Nanobody substitutions against putative uridine kinase C227.14

The target was putative uridine kinase C227.14 from Schizosaccharomyces pombe.

Target sequence: MALQVDAPDVSSYDELYNRAVELLKHQQRVLIGLAGGPGSGKSTLCAILAKAWNERFGSEIVKIIPMDGFHYSLEELDRFDNPEKARALRGAEWTFDADLFYSLVRLMKKITDRELYAPSFDHAIGDPVVDDICVEPKNRILIFEGNYLLLNKPPWSDACKLYDIKAYLPVEHSVARARVAHRHLVSGLCATEEEAIERTDRNDMINLTFVEKNMVTPDIVLQQLRLKTVKTSSL

Starting nanobody sequence: QWQLVESGGGLVQAGGSLRLSCTASGFTFKTYYMGWYRQTAGNEREWVAFITFGGKTKYADSVKGRFTISRDNAKNTVYLQMNSLKPEDTAVYYCAAFPKPSGDYDHWGQGTPVTVSS

Backbone model:
Amino acid sequence: MALQVDAPDVSSYDELYNRAVELLKHQQRVLIGLAGGPGSGKSTLCAILAKAWNERFGSEIVKIIPMDGFHYSLEELDRFDNPEKARALRGAEWTFDADLFYSLVRLMKKITDRELYAPSFDHAIGDPVVDDICVEPKNRILIFEGNYLLLNKPPWSDACKLYDIKAYLPVEHSVARARVAHRHLVSGLCATEEEAIERTDRNDMINLTFVEKNMVTPDIVLQQLRLKTVKTSSL
Amino acid sequence: QWQLVESGGGLVQAGGSLRLSCTASGFTFKTYYMGWYRQTAGNEREWVAFITFGGKTKYADSVKGRFTISRDNAKNTVYLQMNSLKPEDTAVYYCAAFPKPSGDYDHWGQGTPVTVSS
């Protein structure tokens, strides 16, 4: 049985689109901060939205900037007081370079008339790649997406003052747990289902709870992607 | 208070070279793009080059292939190597940080004058 993403409930997504388009009438660039905890499906949702909106406009008006490019590199984590802990808990808020992220949000808000660059994360290398994402003047809608974009803690909270729209994608904890554990198995981070669940509980679910308890109020709460369940049950 | 201090300008003959330096203080240098501008008397400042966090560089068309921007984060310093200089490169050269550091005002240093004689 294969998991499939069904067509999303369009009401909250249409609201996000309509707000962004209205802002484009008055400003060159619109910044969207789209937060969701581990396992929320925020990356998949952002890809679907960007594809749909770019098709509507007939150009690459939307550019996605994932927060995962702002991980401290493994080399940087090795300079922490407890490098083994820092590596083991990679994905926790303090393992991201929040100051660099905030500097980039300020830059992208202010400078709209030339190419700018953001880091990405290369899963094959397991580390950030500097200057990998090119943001061009035609990219008038920037979607920053990640776990901590709406965190009520400086400098994340300072970046929130610069987003034109703050969006949040909630997720049921049991759904998040299953998704993250599966991802750990498929990616090869964990060798067994038991190891994947244990890591998920010890790291990712703690991070999800931290986000939920410590976020600023979003402007829009997005509806979850509905997974198309293929069932063979006849009962 | 943050500061940017330019140096290395001077008088040089056409075809010659100069290397400008800009030392930063009062902000976390490595989290900023850095760049160079230049200004002739009676004109607006003209963008010359910038360098990203990761060292990617961009240049104005008038200087491509002749100028090279670089940075040394350990020394909080950005450089502009200017080769094959032309009389039209004569200007006062200024460095800049992007975005502007805190302090909420346009602050330019004295710059470093470059004169290219024919």

All structures and binding outcomes described here were computed, and none was measured by experiment.

The first mutant carried G54R in the binder's CDR2 (numbering is sequential along each chain), where the glycine backbone had hydrogen-bonded to target D131. It ranked far worse, and the starting design remained the parent sequence. The mutant could not be placed reliably on the target; possibly the loop needed glycine's small size or backbone freedom.

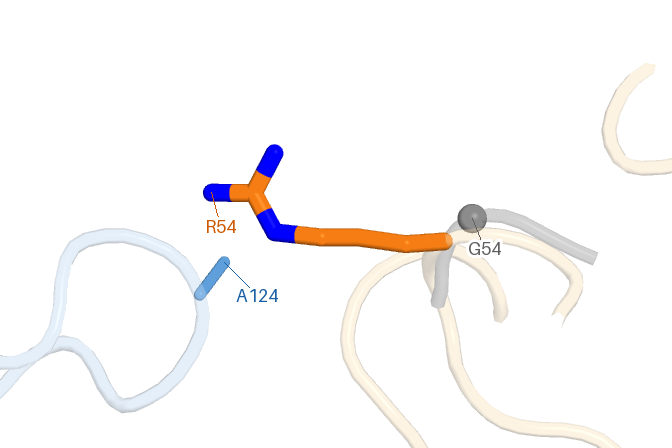
G54R near target A124, with the old binder overlaid on the new pose, the old residue gray, the new orange and the target blue. The close-ups each come from a single predicted structure, whose polar contacts are dashed; the text goes by what most predictions agree on, which may be fewer bonds.

F98L changed a CDR3 phenylalanine that had only grazed target L107 and I111. The substitution was predicted to strengthen binding and entered the parent sequence. Leucine made slight contact with target S103 and L107, while binder F50 gained packing against target L116. The smaller side chain may have let neighboring residues settle more favorably.

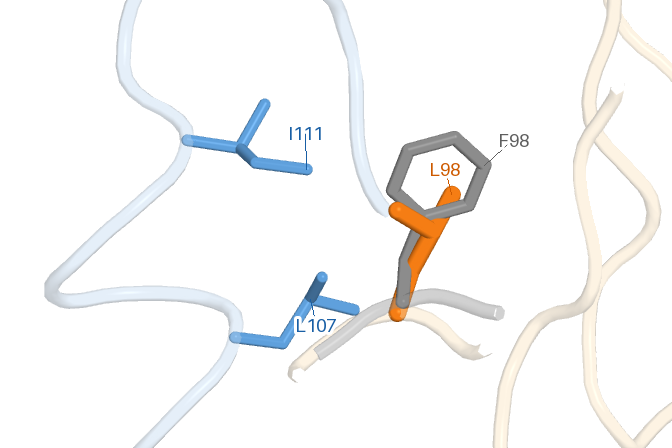
F98L beside target L107 and I111.

In CDR2, K58R replaced a lysine that lay against target E115 and Y117 and formed a salt bridge with the glutamate. The ranking hardly moved, so lysine stayed. Arginine kept the salt bridge and both packed against and hydrogen-bonded to target Y117, apparently doing much the same job.

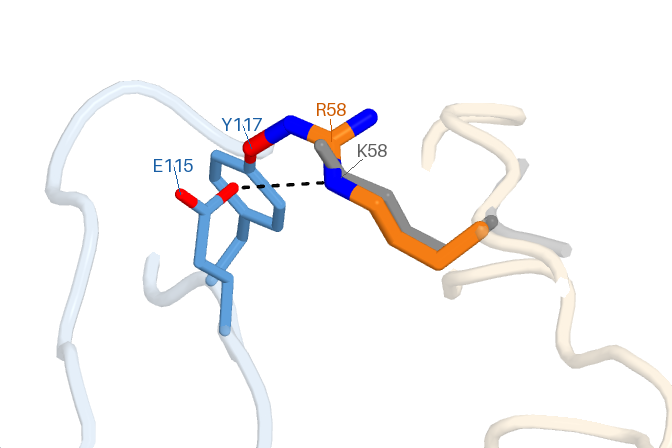
K58R with target E115 and Y117.

T31W altered a CDR1 threonine that rested on target L100 and hydrogen-bonded through its backbone to target S103. Predicted binding was essentially unchanged, and the mutant was set aside. Tryptophan preserved these contacts and reached target D99, but binder Y32 lost its hydrogen bond to target R106. Gain and loss may have canceled.

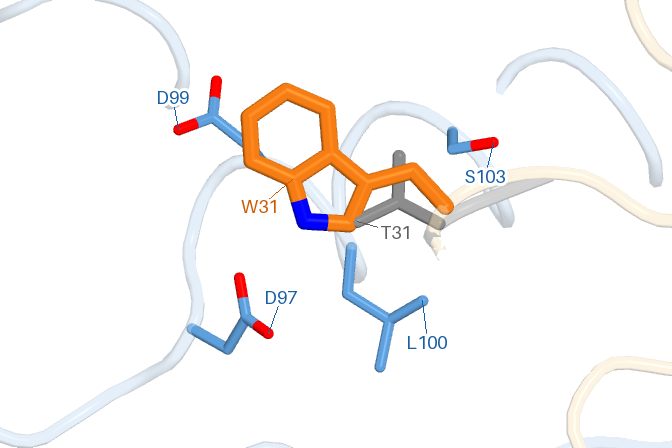
T31W among target D97, D99, L100 and S103.

K58F exchanged the binder lysine that paired with target E115 and touched Y117 for an aromatic residue. This mutant ranked slightly better and became the parent sequence. Phenylalanine lay against both target residues, although the salt bridge disappeared, as did the contact between binder F50 and target L116. Covering this surface seemed to serve at least as well as matching its charge.

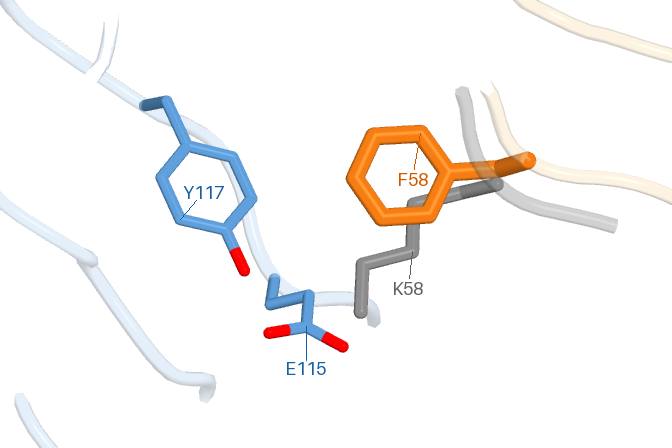
K58F with target E115 and Y117.

K30H replaced a CDR1 lysine that formed a salt bridge with target E76. It ranked about level with the parent sequence and was not kept. Histidine hydrogen-bonded to target D97 instead, which suggested an even trade of polar contacts.

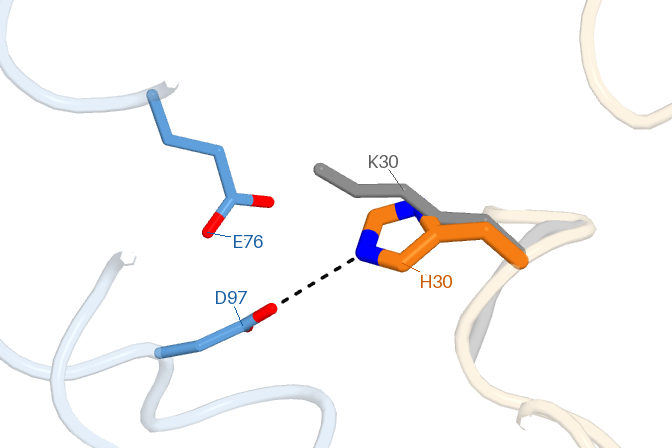
K30H near target E76 and D97.

With K30P, the same partner of target E76 became proline. Binding was predicted to weaken greatly, and lysine was retained. No dependable model of the complex emerged. Proline restricts the backbone and lacks an amide hydrogen, so it may have distorted CDR1.

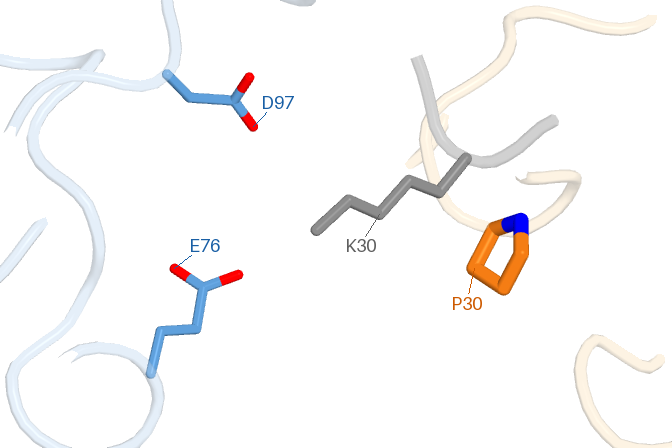
K30P near target E76 and D97.

K30R put another positive side chain in place of the lysine paired with target E76. The mutant ranked better and was carried forward. Arginine formed its salt bridge with target D97. Since histidine had reached that aspartate without benefit, the advantage probably came from the charge and reach of the guanidinium group.

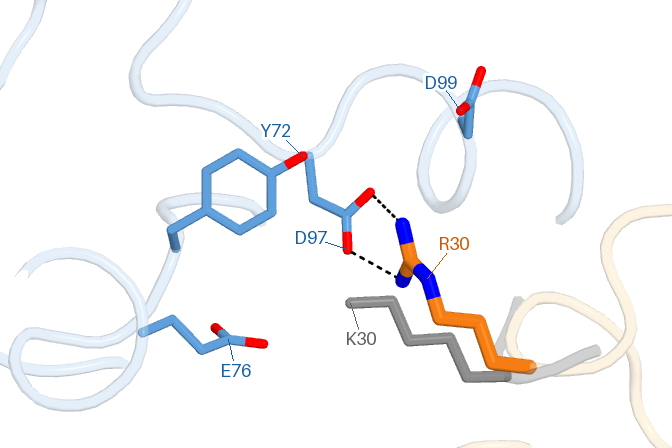
K30R with target Y72, E76, D97 and D99.

T31L replaced the binder threonine, which now touched target D99 as well as L100 and still made its backbone bond to S103. There was no appreciable change in rank, and the parent sequence stood. Leucine reproduced those contacts. Binder W47 and F58 gained packing against target R114 while binder T52 lost packing against target D131, shifts that apparently balanced.

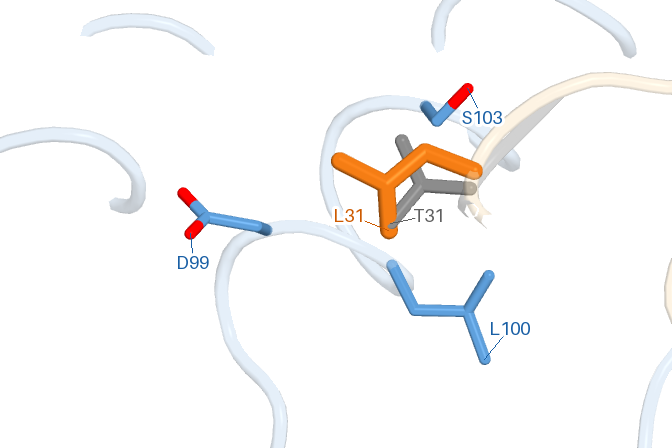
T31L beside target D99, L100 and S103.

T31F placed a phenyl ring at the same site, where threonine met target D99, L100 and S103. This substitution was predicted to weaken binding sharply and was dropped. The local contacts survived, and new ones appeared elsewhere, including a salt bridge from binder D104 to target K110. Binder Y32 lost its hydrogen bond to target R106, and binder L98 its packing against target I111. These changes did not readily explain so large a fall, since the bulkier tryptophan had lost the same hydrogen bond harmlessly in an earlier parent sequence.

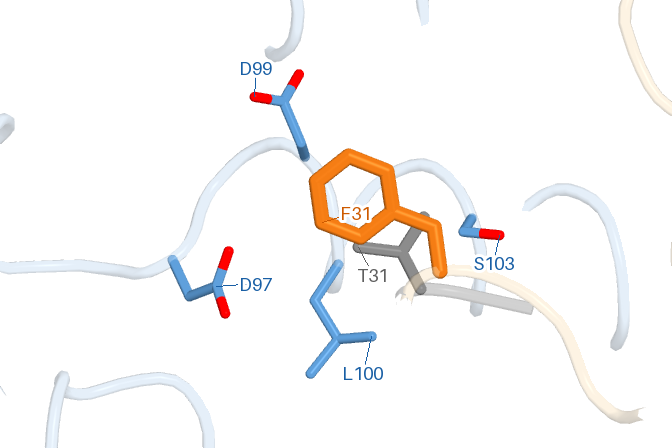
T31F among target D97, D99, L100 and S103.

T31R introduced a positive charge where threonine contacted target D99, L100 and S103. The mutant ranked about the same and was not adopted. Arginine added salt bridges to target D97 and D99, but the binder suffered the same losses at Y32 and L98 as with phenylalanine, among other shifts. Binder R30 already paired with target D97 in the parent sequence, so further charge may have had little to offer.

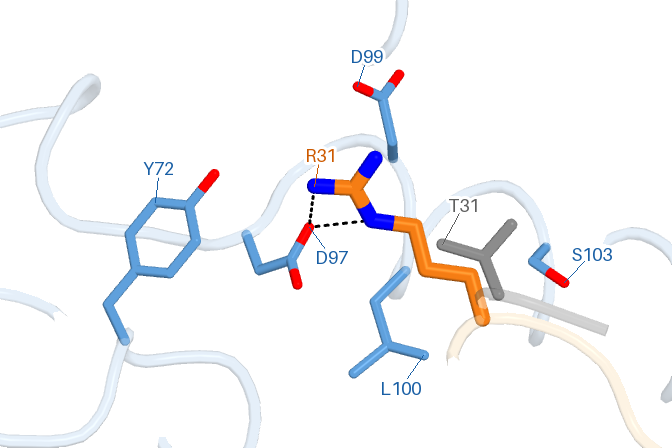
T31R with target Y72, D97, D99, L100 and S103.

T31V swapped a hydroxyl for a methyl group on the threonine beside target D99, L100 and S103. A slight strengthening of binding was predicted, and valine joined the parent sequence. It kept the existing contacts and added packing against target S103. Its threonine-like branched shape plausibly allowed a closer nonpolar fit without disturbing its neighbors.

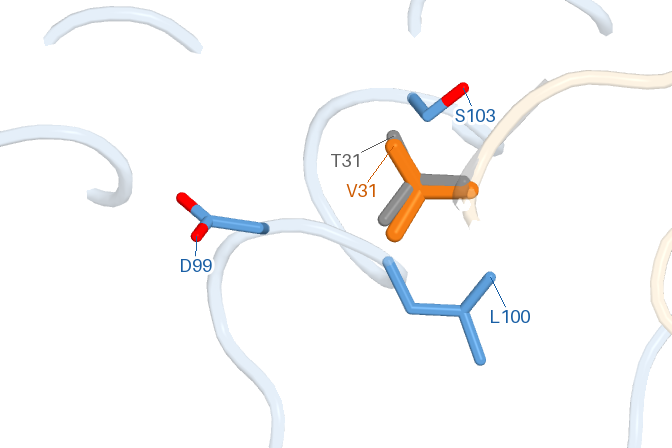
T31V beside target D99, L100 and S103.

In CDR3, P99V replaced a proline that sat against R106 and L107 on a target helix. Predicted binding stayed much as before, so proline remained. Valine additionally reached target K110 and I111 and made a backbone hydrogen bond to R106, and other contacts formed elsewhere. The loss of proline's rigidity may have offset these gains.

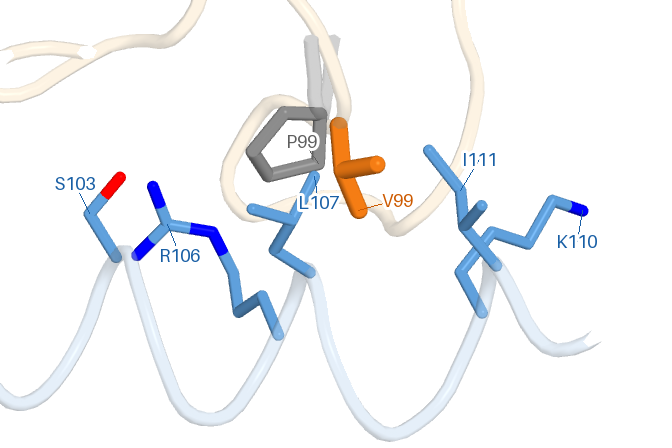
P99V with target S103, R106, L107, K110 and I111.

K56L changed a CDR2 lysine lying against target Y117 and D131. It ranked worse and was discarded. Leucine touched the same residues, so the contacts alone gave no explanation. Lysine's positive charge may have suited the nearby aspartate even without a direct salt bridge.

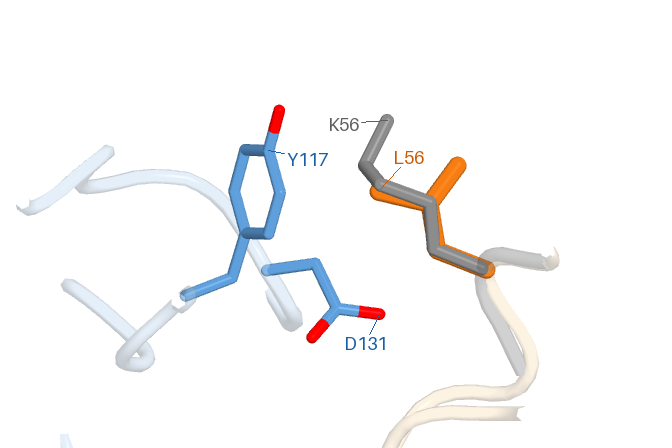
K56L next to target Y117 and D131.

F53Y added a hydroxyl to the CDR2 ring that rested on target L100 and L104. The substitution was predicted to strengthen binding and was kept. Tyrosine held both leucines, extended its packing to target P119, V130 and D131, and hydrogen-bonded to the D131 backbone. Binder Y33 also gained contact with target L104. The new bond probably anchored the ring between the target's helix and loops while preserving its hydrophobic role.

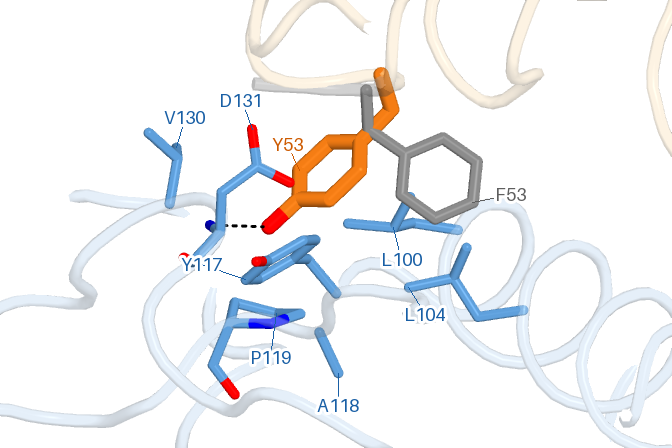
F53Y among target L100, L104, Y117, A118, P119, V130 and D131.

The best design of the series, K30R+T31V+F53Y+K58F+F98L, ranked far better than the start.

Final sequence: QWQLVESGGGLVQAGGSLRLSCTASGFTFRVYYMGWYRQTAGNEREWVAFITYGGKTFYADSVKGRFTISRDNAKNTVYLQMNSLKPEDTAVYYCAALPKPSGDYDHWGQGTPVTVSS

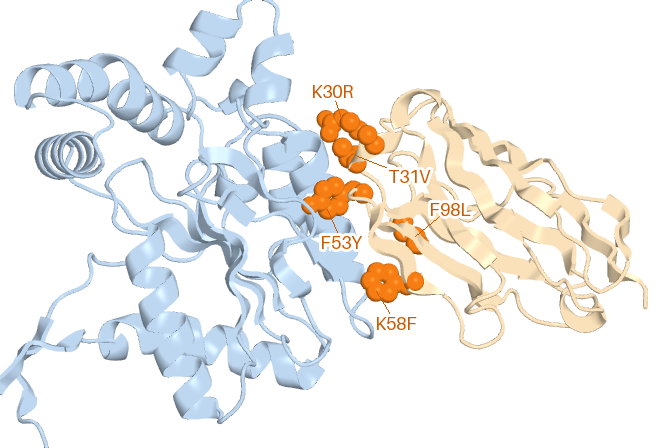
The final complex, with the target pale blue, the binder pale orange and the substituted side chains as orange spheres.

Overall, the predictions favored a binder that covered the target's leucines with aromatic rings and satisfied the polar groups around them. Binder Y33 and Y53 together covered target L100, L104, L107 and L116, and each hydrogen-bonded to the target backbone. Target D131 was surrounded by binder T52, Y53, G54 and K56. Binder Y32, P99 and K100 engaged target R106, while binder W47 and F50 lay against target R114. Several of these positions were never varied, so their importance rested on modelled contacts alone.

At the binder positions tested, the predictions favored arginine at 30 to pair with target D97, tyrosine at 53 and leucine at 98, with slight preferences for compact valine at 31 and for phenylalanine at 58 against target Y117. They argued against proline at 30, phenylalanine at 31, arginine in place of G54 and leucine in place of K56. Extra contacts alone, as with T31R and P99V, did not ensure stronger predicted binding.